Designing a minibinder against the toxin RelE

The target is the addiction module toxin RelE from an unclassified Candidatus Omnitrophota bacterium, possibly just one domain of it. The site spans a face of its strands and the neighboring loops and helices, mixing hydrophobic and charged side chains.

Target sequence: MYEVILEPRAERELDKVQGDIFPKIDKAILALSKNPRPFGVKKLDEKLHRFRVQDWRVIYAILDKEAKILILRIVRRNEKTYKEL

Starting binder, a helical protein of 90 residues: MESREYVEDFFEVMSSTDRFLRRIIERYKLKSLYSDFLRWRRVMRSMVERGEISEEIIREYFDILSELLDYIDEKLSDEQIDEVVDEVRQ

Backbone model:
């Protein structure tokens, strides 16, 4: 069983989630403690993973040696969060 | 106060992510990420060389990393990302 830790940025992003999607995202994040690599998860690199809940993406790191999961971002698809050039 | 295991995991994430980001930028010509990637790489190298690891520095690293990953996830298809993931895992 993995300890799920919300990094400060992800925690604030989750706090801003409104409506019926919030409990779905929260539940999916908590489920990672028992299943860190759920069906449909995308591996972005050796440690970094992404899963989706409807239009939302949760980006997280798996630290297998420590049995920890670090939630890094919770963002909505098509929301602009990076600087445009 | 940082545990040795947490610091070791941080360095593993740094090393893995550096390879992935470098290859993504190179393969898909993501020049807009180049300056951010160089800044991230300099921070990573500086922390490793000085042996300076604090909770605030780790948080800053993850903030920068998550911005880069969000940009990549927005600009590239799942297939494009998978190609690089598979390449760097080899």
């Amino acid at each position: 069983m993995y300890e799920v830790i919300l990094e400060p940025r992800a925690e604030r992003e989750l706090d801003k989630v409104q409506g019926d999607i919030f409990p779905k995202i929260d539940k999916a994040i908590l489920a990672l403690s028992k299943n860190p690599r759920p069906f449909g998860v995308k591996k972005l690199d050796e440690k970094l993973h992404r899963f989706r809940v409807q239009d939302w993406r949760v980006i997280y790191a798996i630290l297998d040696k420590e049995a920890k999961i670090l939630i890094l971002r919770i963002v909505r698809r098509n929301e602009k969060t990076y600087k445009e050039l | 106060m940082e545990s040795r295991e947490y610091v070791e995991d941080f360095f593993e994430v740094m090393s893995s992510t550096d390879r992935f980001l470098r290859r993504i930028i190179e393969r898909y010509k993501l020049k807009s990420l180049y300056s951010d990637f160089l800044r991230w790489r300099r921070v990573m190298r500086s922390m490793v060389e000085r042996g300076e690891i604090s909770e605030e520095i780790i948080r800053e690293y993850f903030d920068i990393l998550s911005e880069l990953l969000d940009y990549i996830d927005e600009k590239l298809s799942d297939e494009q990302i998978d190609e690089v993931v598979d390449e760097v895992r080899q």

All structures and binding effects here are predicted, not measured, and may be mistaken. Each step edits the parent sequence, meaning the best design so far, and is compared with it. Edits are always in the binder, and target residues are labeled as such.

Step 1. E67R, in helix 3, is predicted to weaken binding. The charge flips from negative to positive, but neither version docks in a reliable position, so contacts cannot explain the drop. The edit is discarded.

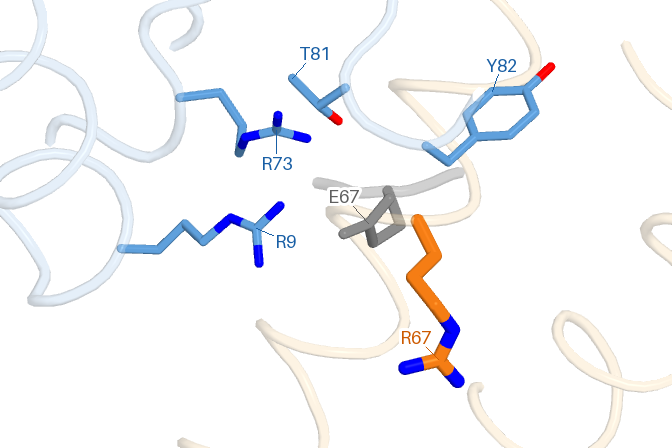
E67R near target R9, R73 and Y82, with the old side chain gray, the new one orange and target residues blue. Dashes in these pictures mark polar contacts in a single prediction; the text follows the consensus of the predictions, so the two can differ.

Step 2. With F20L in helix 1 and R89V in helix 4, predicted affinity decreases. An aromatic ring and a positive charge give way to smaller aliphatic groups. Placement remains uncertain, leaving no structural explanation, and the parent sequence stands.

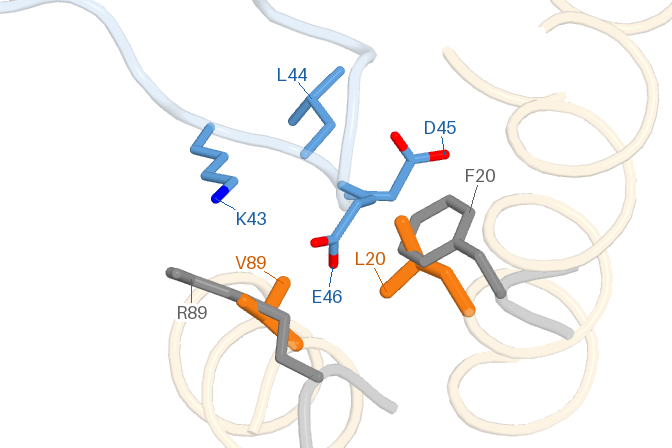
F20L and R89V with target K43, L44, D45 and E46.

Step 3. L69Y and D70L, both in helix 3, are predicted to strengthen binding. A defined pose now appears. Y69 lies against target L44, D45 and L48 and hydrogen bonds to D45, while L70 meets target R57, I59 and V75. Tyrosine suits a partly polar patch, and leucine probably suits isoleucine and valine better than aspartate does. The pair shares the credit and enters the parent sequence.

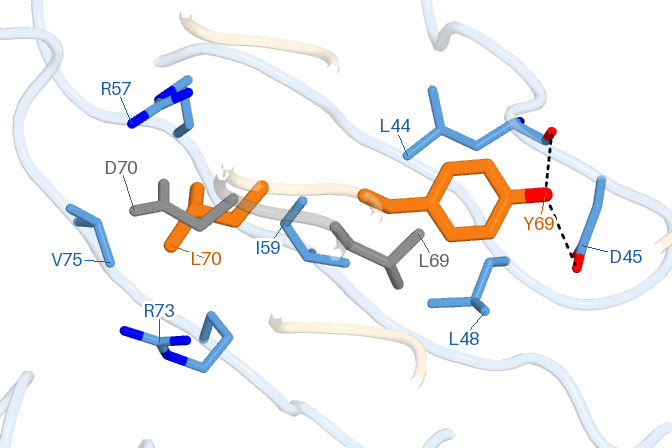
L69Y and D70L with target L44, D45, L48, I59 and V75.

Step 4. Combining S32Y, E67W, Y69R and L70M makes predicted affinity decrease sharply. The defined pose vanishes, along with the Y69 and L70 contacts, E67's salt bridges to target R9 and R73, and S32's backbone hydrogen bond to target K83. Arginine may fit poorly among the leucines that Y69 covers, though any of the edits could be responsible. None is kept.

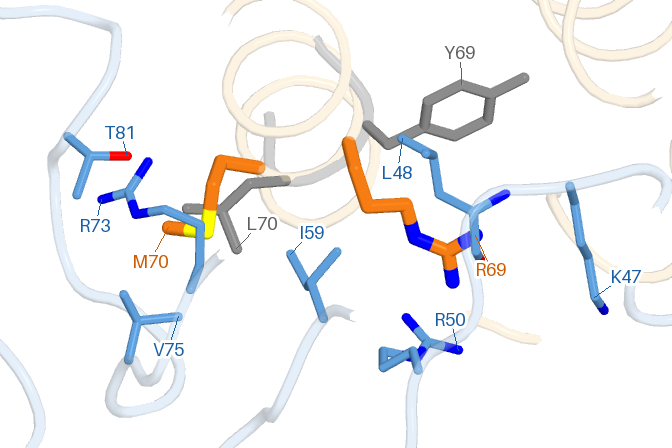
Y69R and L70M with target L48, R50, I59 and V75.

Step 5. F62Y in helix 3 and D78E in helix 4 leave predicted affinity about the same. Either ring at 62 touches target L48, A61, L70 and L72. The longer acid at 78 keeps the salt bridge to target R50 and trades contact with target K42 for a bridge to target R52. The parent sequence is unchanged.

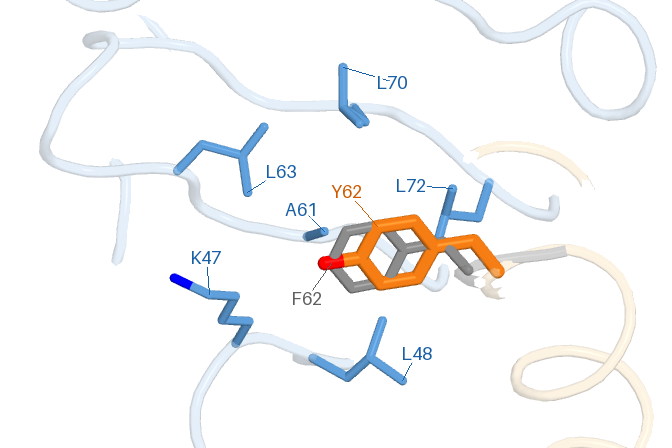
F62Y with target L48, A61, L70 and L72.

Step 6. F10W, in helix 1, is predicted to strengthen binding greatly. Phenylalanine only grazes target K47, whereas tryptophan rests against both K47 and target L63. The larger ring plausibly covers more of the leucine and the lysine's hydrocarbon stem. Elsewhere, binder S16 gains a hydrogen bond to target E46, and binder L70 reaches target T81. W10 is carried forward.

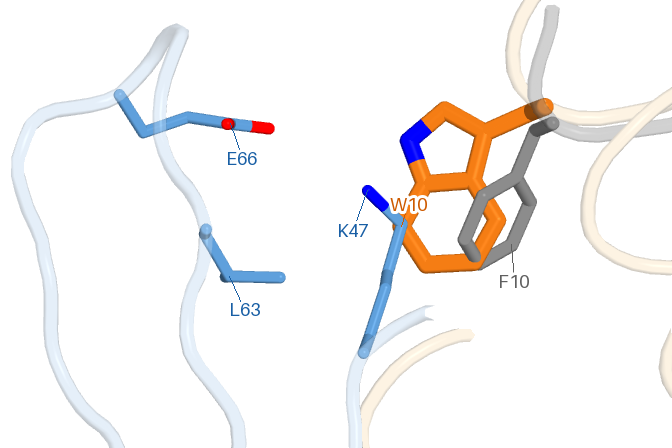
F10W with target K47, L63 and E66.

Step 7. Predicted affinity decreases with S35L, R59S, F62Y and I81Q. Serine at 59, in helix 3, cannot replace arginine's salt bridge to target E7. Y62 picks up target L48 but gives up target K47, L63 and L70. These losses are plausible causes, since position 35 stays clear of the target and Q81 merely settles against target K42. The set is dropped.

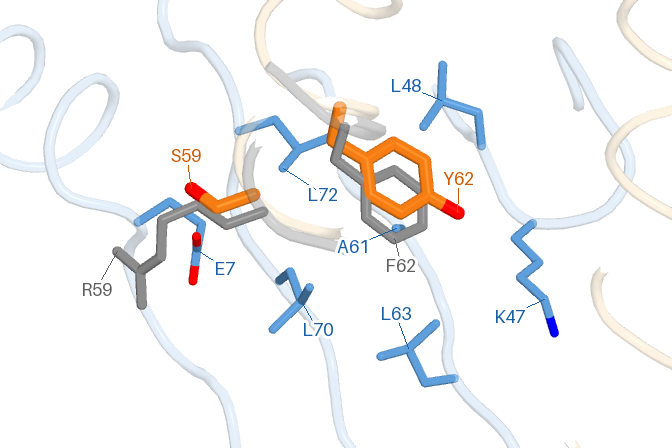
F62Y and R59S with target E7, L48, A61 and L72.

Step 8. Together, F62Y, E67M, Y71K and R89E are predicted to weaken binding severely. Methionine forfeits E67's salt bridges to target R9 and R73, K71 loses the aromatic contact with target Y82, and Y62 leaves target K47 and L63. A new bridge from E89 to target K43 apparently cannot compensate, so the parent sequence stays.

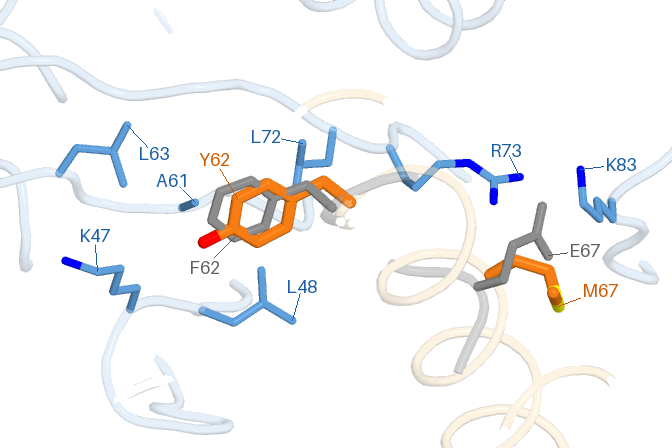
F62Y and E67M with target L48, A61, L72 and R73.

Step 9. F62Y alone produces a large decrease in predicted affinity. The ring again trades target K47, L63 and L70 for target L48, and binder S16 loses target E46. The hydroxyl may be hard to accommodate in this mostly hydrophobic patch. Step 5 tolerates it, but alongside F10 and E78, so its cost seems to depend on context. F62 is retained.

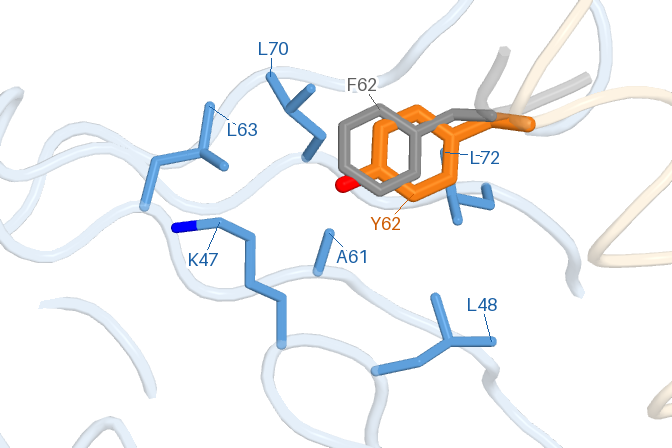
F62Y with target K47, L48, L63, L70 and L72.

Step 10. W10F, Y69F, D73I and E74R are predicted to weaken binding substantially. F10 no longer reaches target L63, undoing the edit of step 6, and F69 lacks the hydroxyl that bonds to target D45. In helix 3, I73 exchanges salt bridges to target R50 and R57 for contact with target I59, while R74 finds no lasting partner. The whole binder also shifts, blurring individual effects. All are rejected.

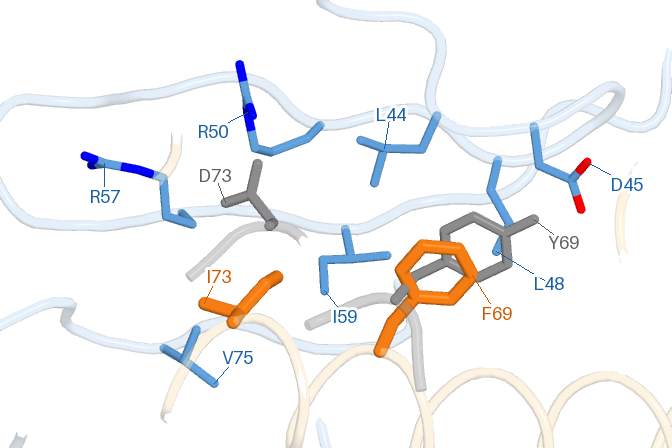
Y69F and D73I with target L44, D45, R50, R57 and I59.

Step 11. With F20L, L33I, R59Q and S66E, predicted affinity decreases steeply. I33, in helix 2, loses target Y82, and neutral Q59 cannot form a salt bridge with target E7. E66 keeps serine's neighbors, target L72 and R73, but puts a bulkier, charged group there, perhaps contributing to a shift in the pose. L20 touches target L44 more fully, yet the set is discarded.

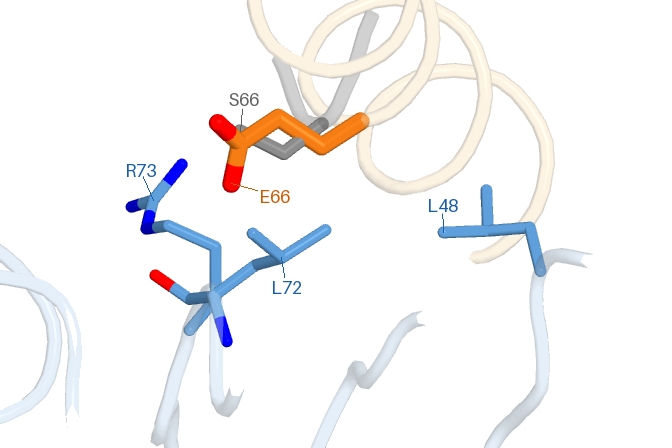
S66E with target L48, L72 and R73.

Step 12. The pair R59I and E74K is predicted to weaken binding. K74 gains a salt bridge to target E84 and a hydrogen bond to the backbone of target E79, but I59 gives up the bridge to target E7. That bridge may matter more, as every replacement of R59 so far accompanies a decline, although none is tested alone. Neither edit survives.

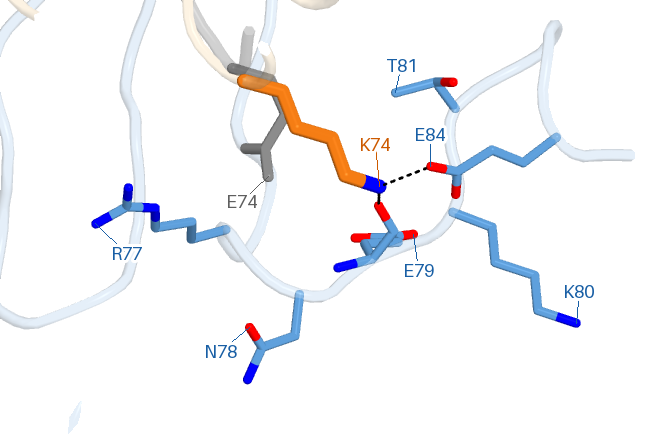
E74K with target N78, E79 and E84.

Step 13. D9Y and D78Q bring a marked decrease in predicted affinity. Both remove acids, breaking bridges from D9 to target K65 and from D78 to target R50. Y9 spreads over target K47, L63, K65 and E66, while binder W10 loses K47 and binder Y6 loses E66, suggesting that the new ring displaces useful neighbors. Q78 still touches target K42 and reaches K43. The parent sequence holds.

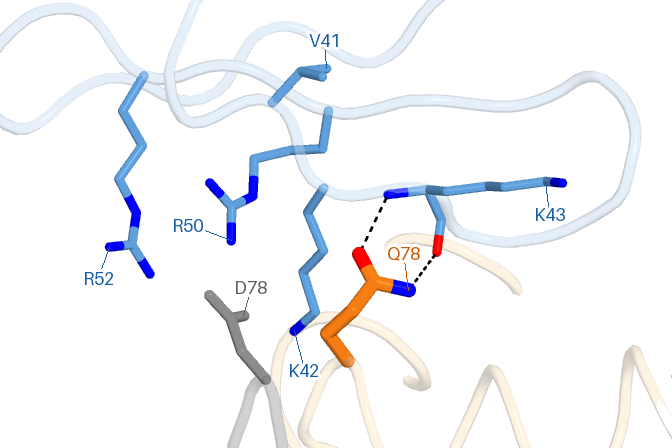
D78Q with target K42, K43 and R50.

Step 14. L70Y, D78N, D82E and V85Y are predicted to weaken binding. Y70 hydrogen bonds to target R57 but loses target R73 and T81, and Y85 adds hydrogen bonds to target L44 and D45. In helix 4, however, N78 loses the salt bridge to target R50 and E82 loses the one to target K42. The charge pairs may be worth more than the new bonds. These edits are dropped.

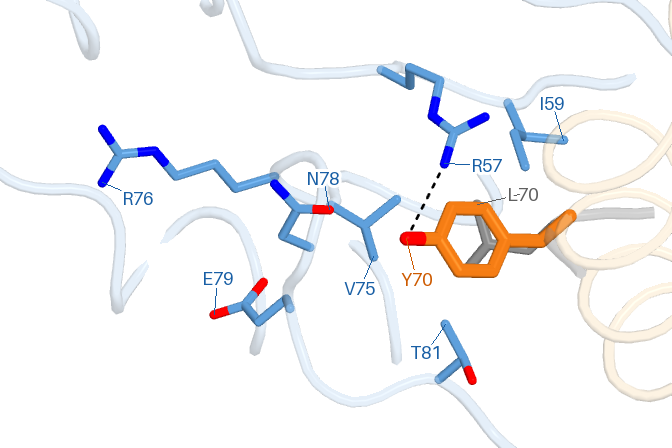
L70Y with target R57, I59 and V75.

Step 15. Predicted affinity hardly changes with V13A and S16E, both in helix 1. Alanine still touches target E46 and K47. Glutamate replaces serine's hydrogen bond to target E46 with a nearby like charge, surprisingly without a clear net cost, so that bond seems dispensable. The parent sequence remains.

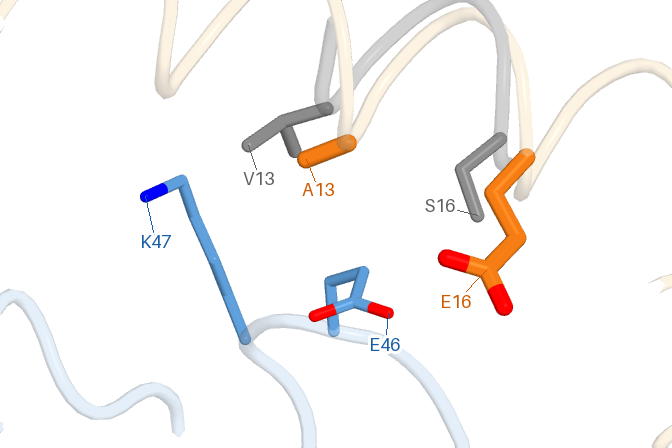
V13A and S16E with target E46 and K47.

Step 16. F20Y is predicted to leave binding essentially unchanged. Phenylalanine only brushes target L44, and tyrosine leans against target D45 instead, while binder L70 loses target T81. Position 20 looks peripheral, and the edit is not adopted.

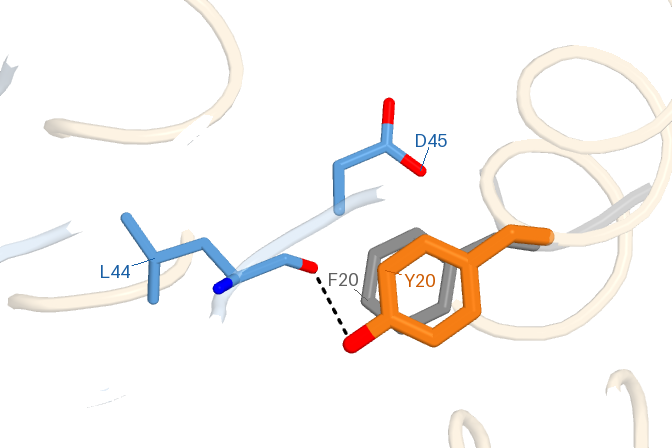
F20Y with target L44 and D45.

Step 17. With E5A, F62L, D73L and D78E, predicted affinity increases. L62 makes a smaller, wholly nonpolar contact with target A61 and L72. L73 abandons the bridges to target R50 and R57 and lies against target L44, while E78 pairs with target R50 and R52. Position 5 stays off the interface. Hydrophobic cover for L44 with an acid still serving R50 may explain the gain, but no edit is isolated. All are kept.

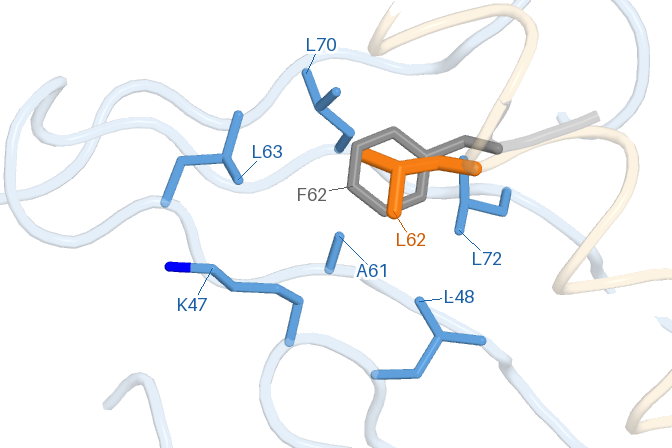
F62L with target L48, A61 and L72.

This is the best design overall, carrying E5A, F10W, F62L, L69Y, D70L, D73L and D78E. It has a confidently modelled interface and is predicted to bind far more strongly than the start.

Final sequence: MESRAYVEDWFEVMSSTDRFLRRIIERYKLKSLYSDFLRWRRVMRSMVERGEISEEIIREYLDILSELYLYILEKLSEEQIDEVVDEVRQ

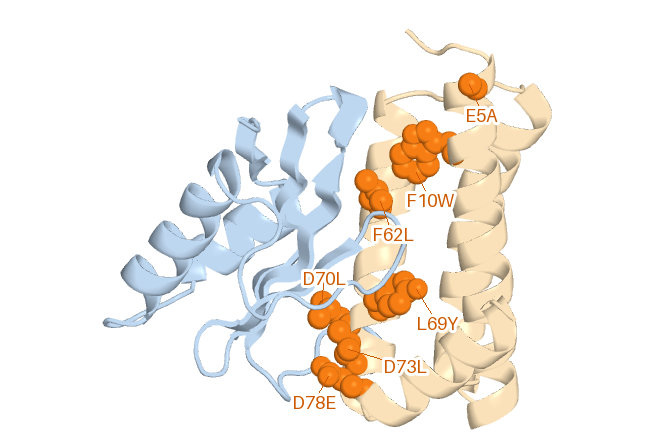
The final complex, with the target pale blue, the binder pale orange and side chains that differ from the start as orange spheres.

For this target, the predictions favor a hydrophobic center supplied by helix 3: a nonpolar residue at 62 against target A61 and L72, tyrosine at 69 over target L44, D45 and L48, and leucine at 70 against target I59 and V75. Leucine at 73 also fits as part of the last set of edits. Tryptophan at 10, covering target K47 and L63, is the clearest individual gain.

Around that center, the favored designs match the target's charges, with binder R59 facing target E7 and acids at 9, 67, 78 and 82 facing target K65, R9, R50/R52 and K42, respectively. Binder L33 and Y71 cover target Y82. The predictions argue against tyrosine at 62 alongside W10 and, less directly, against a bulky ring at 9 or giving up those charge pairs for extra contacts elsewhere.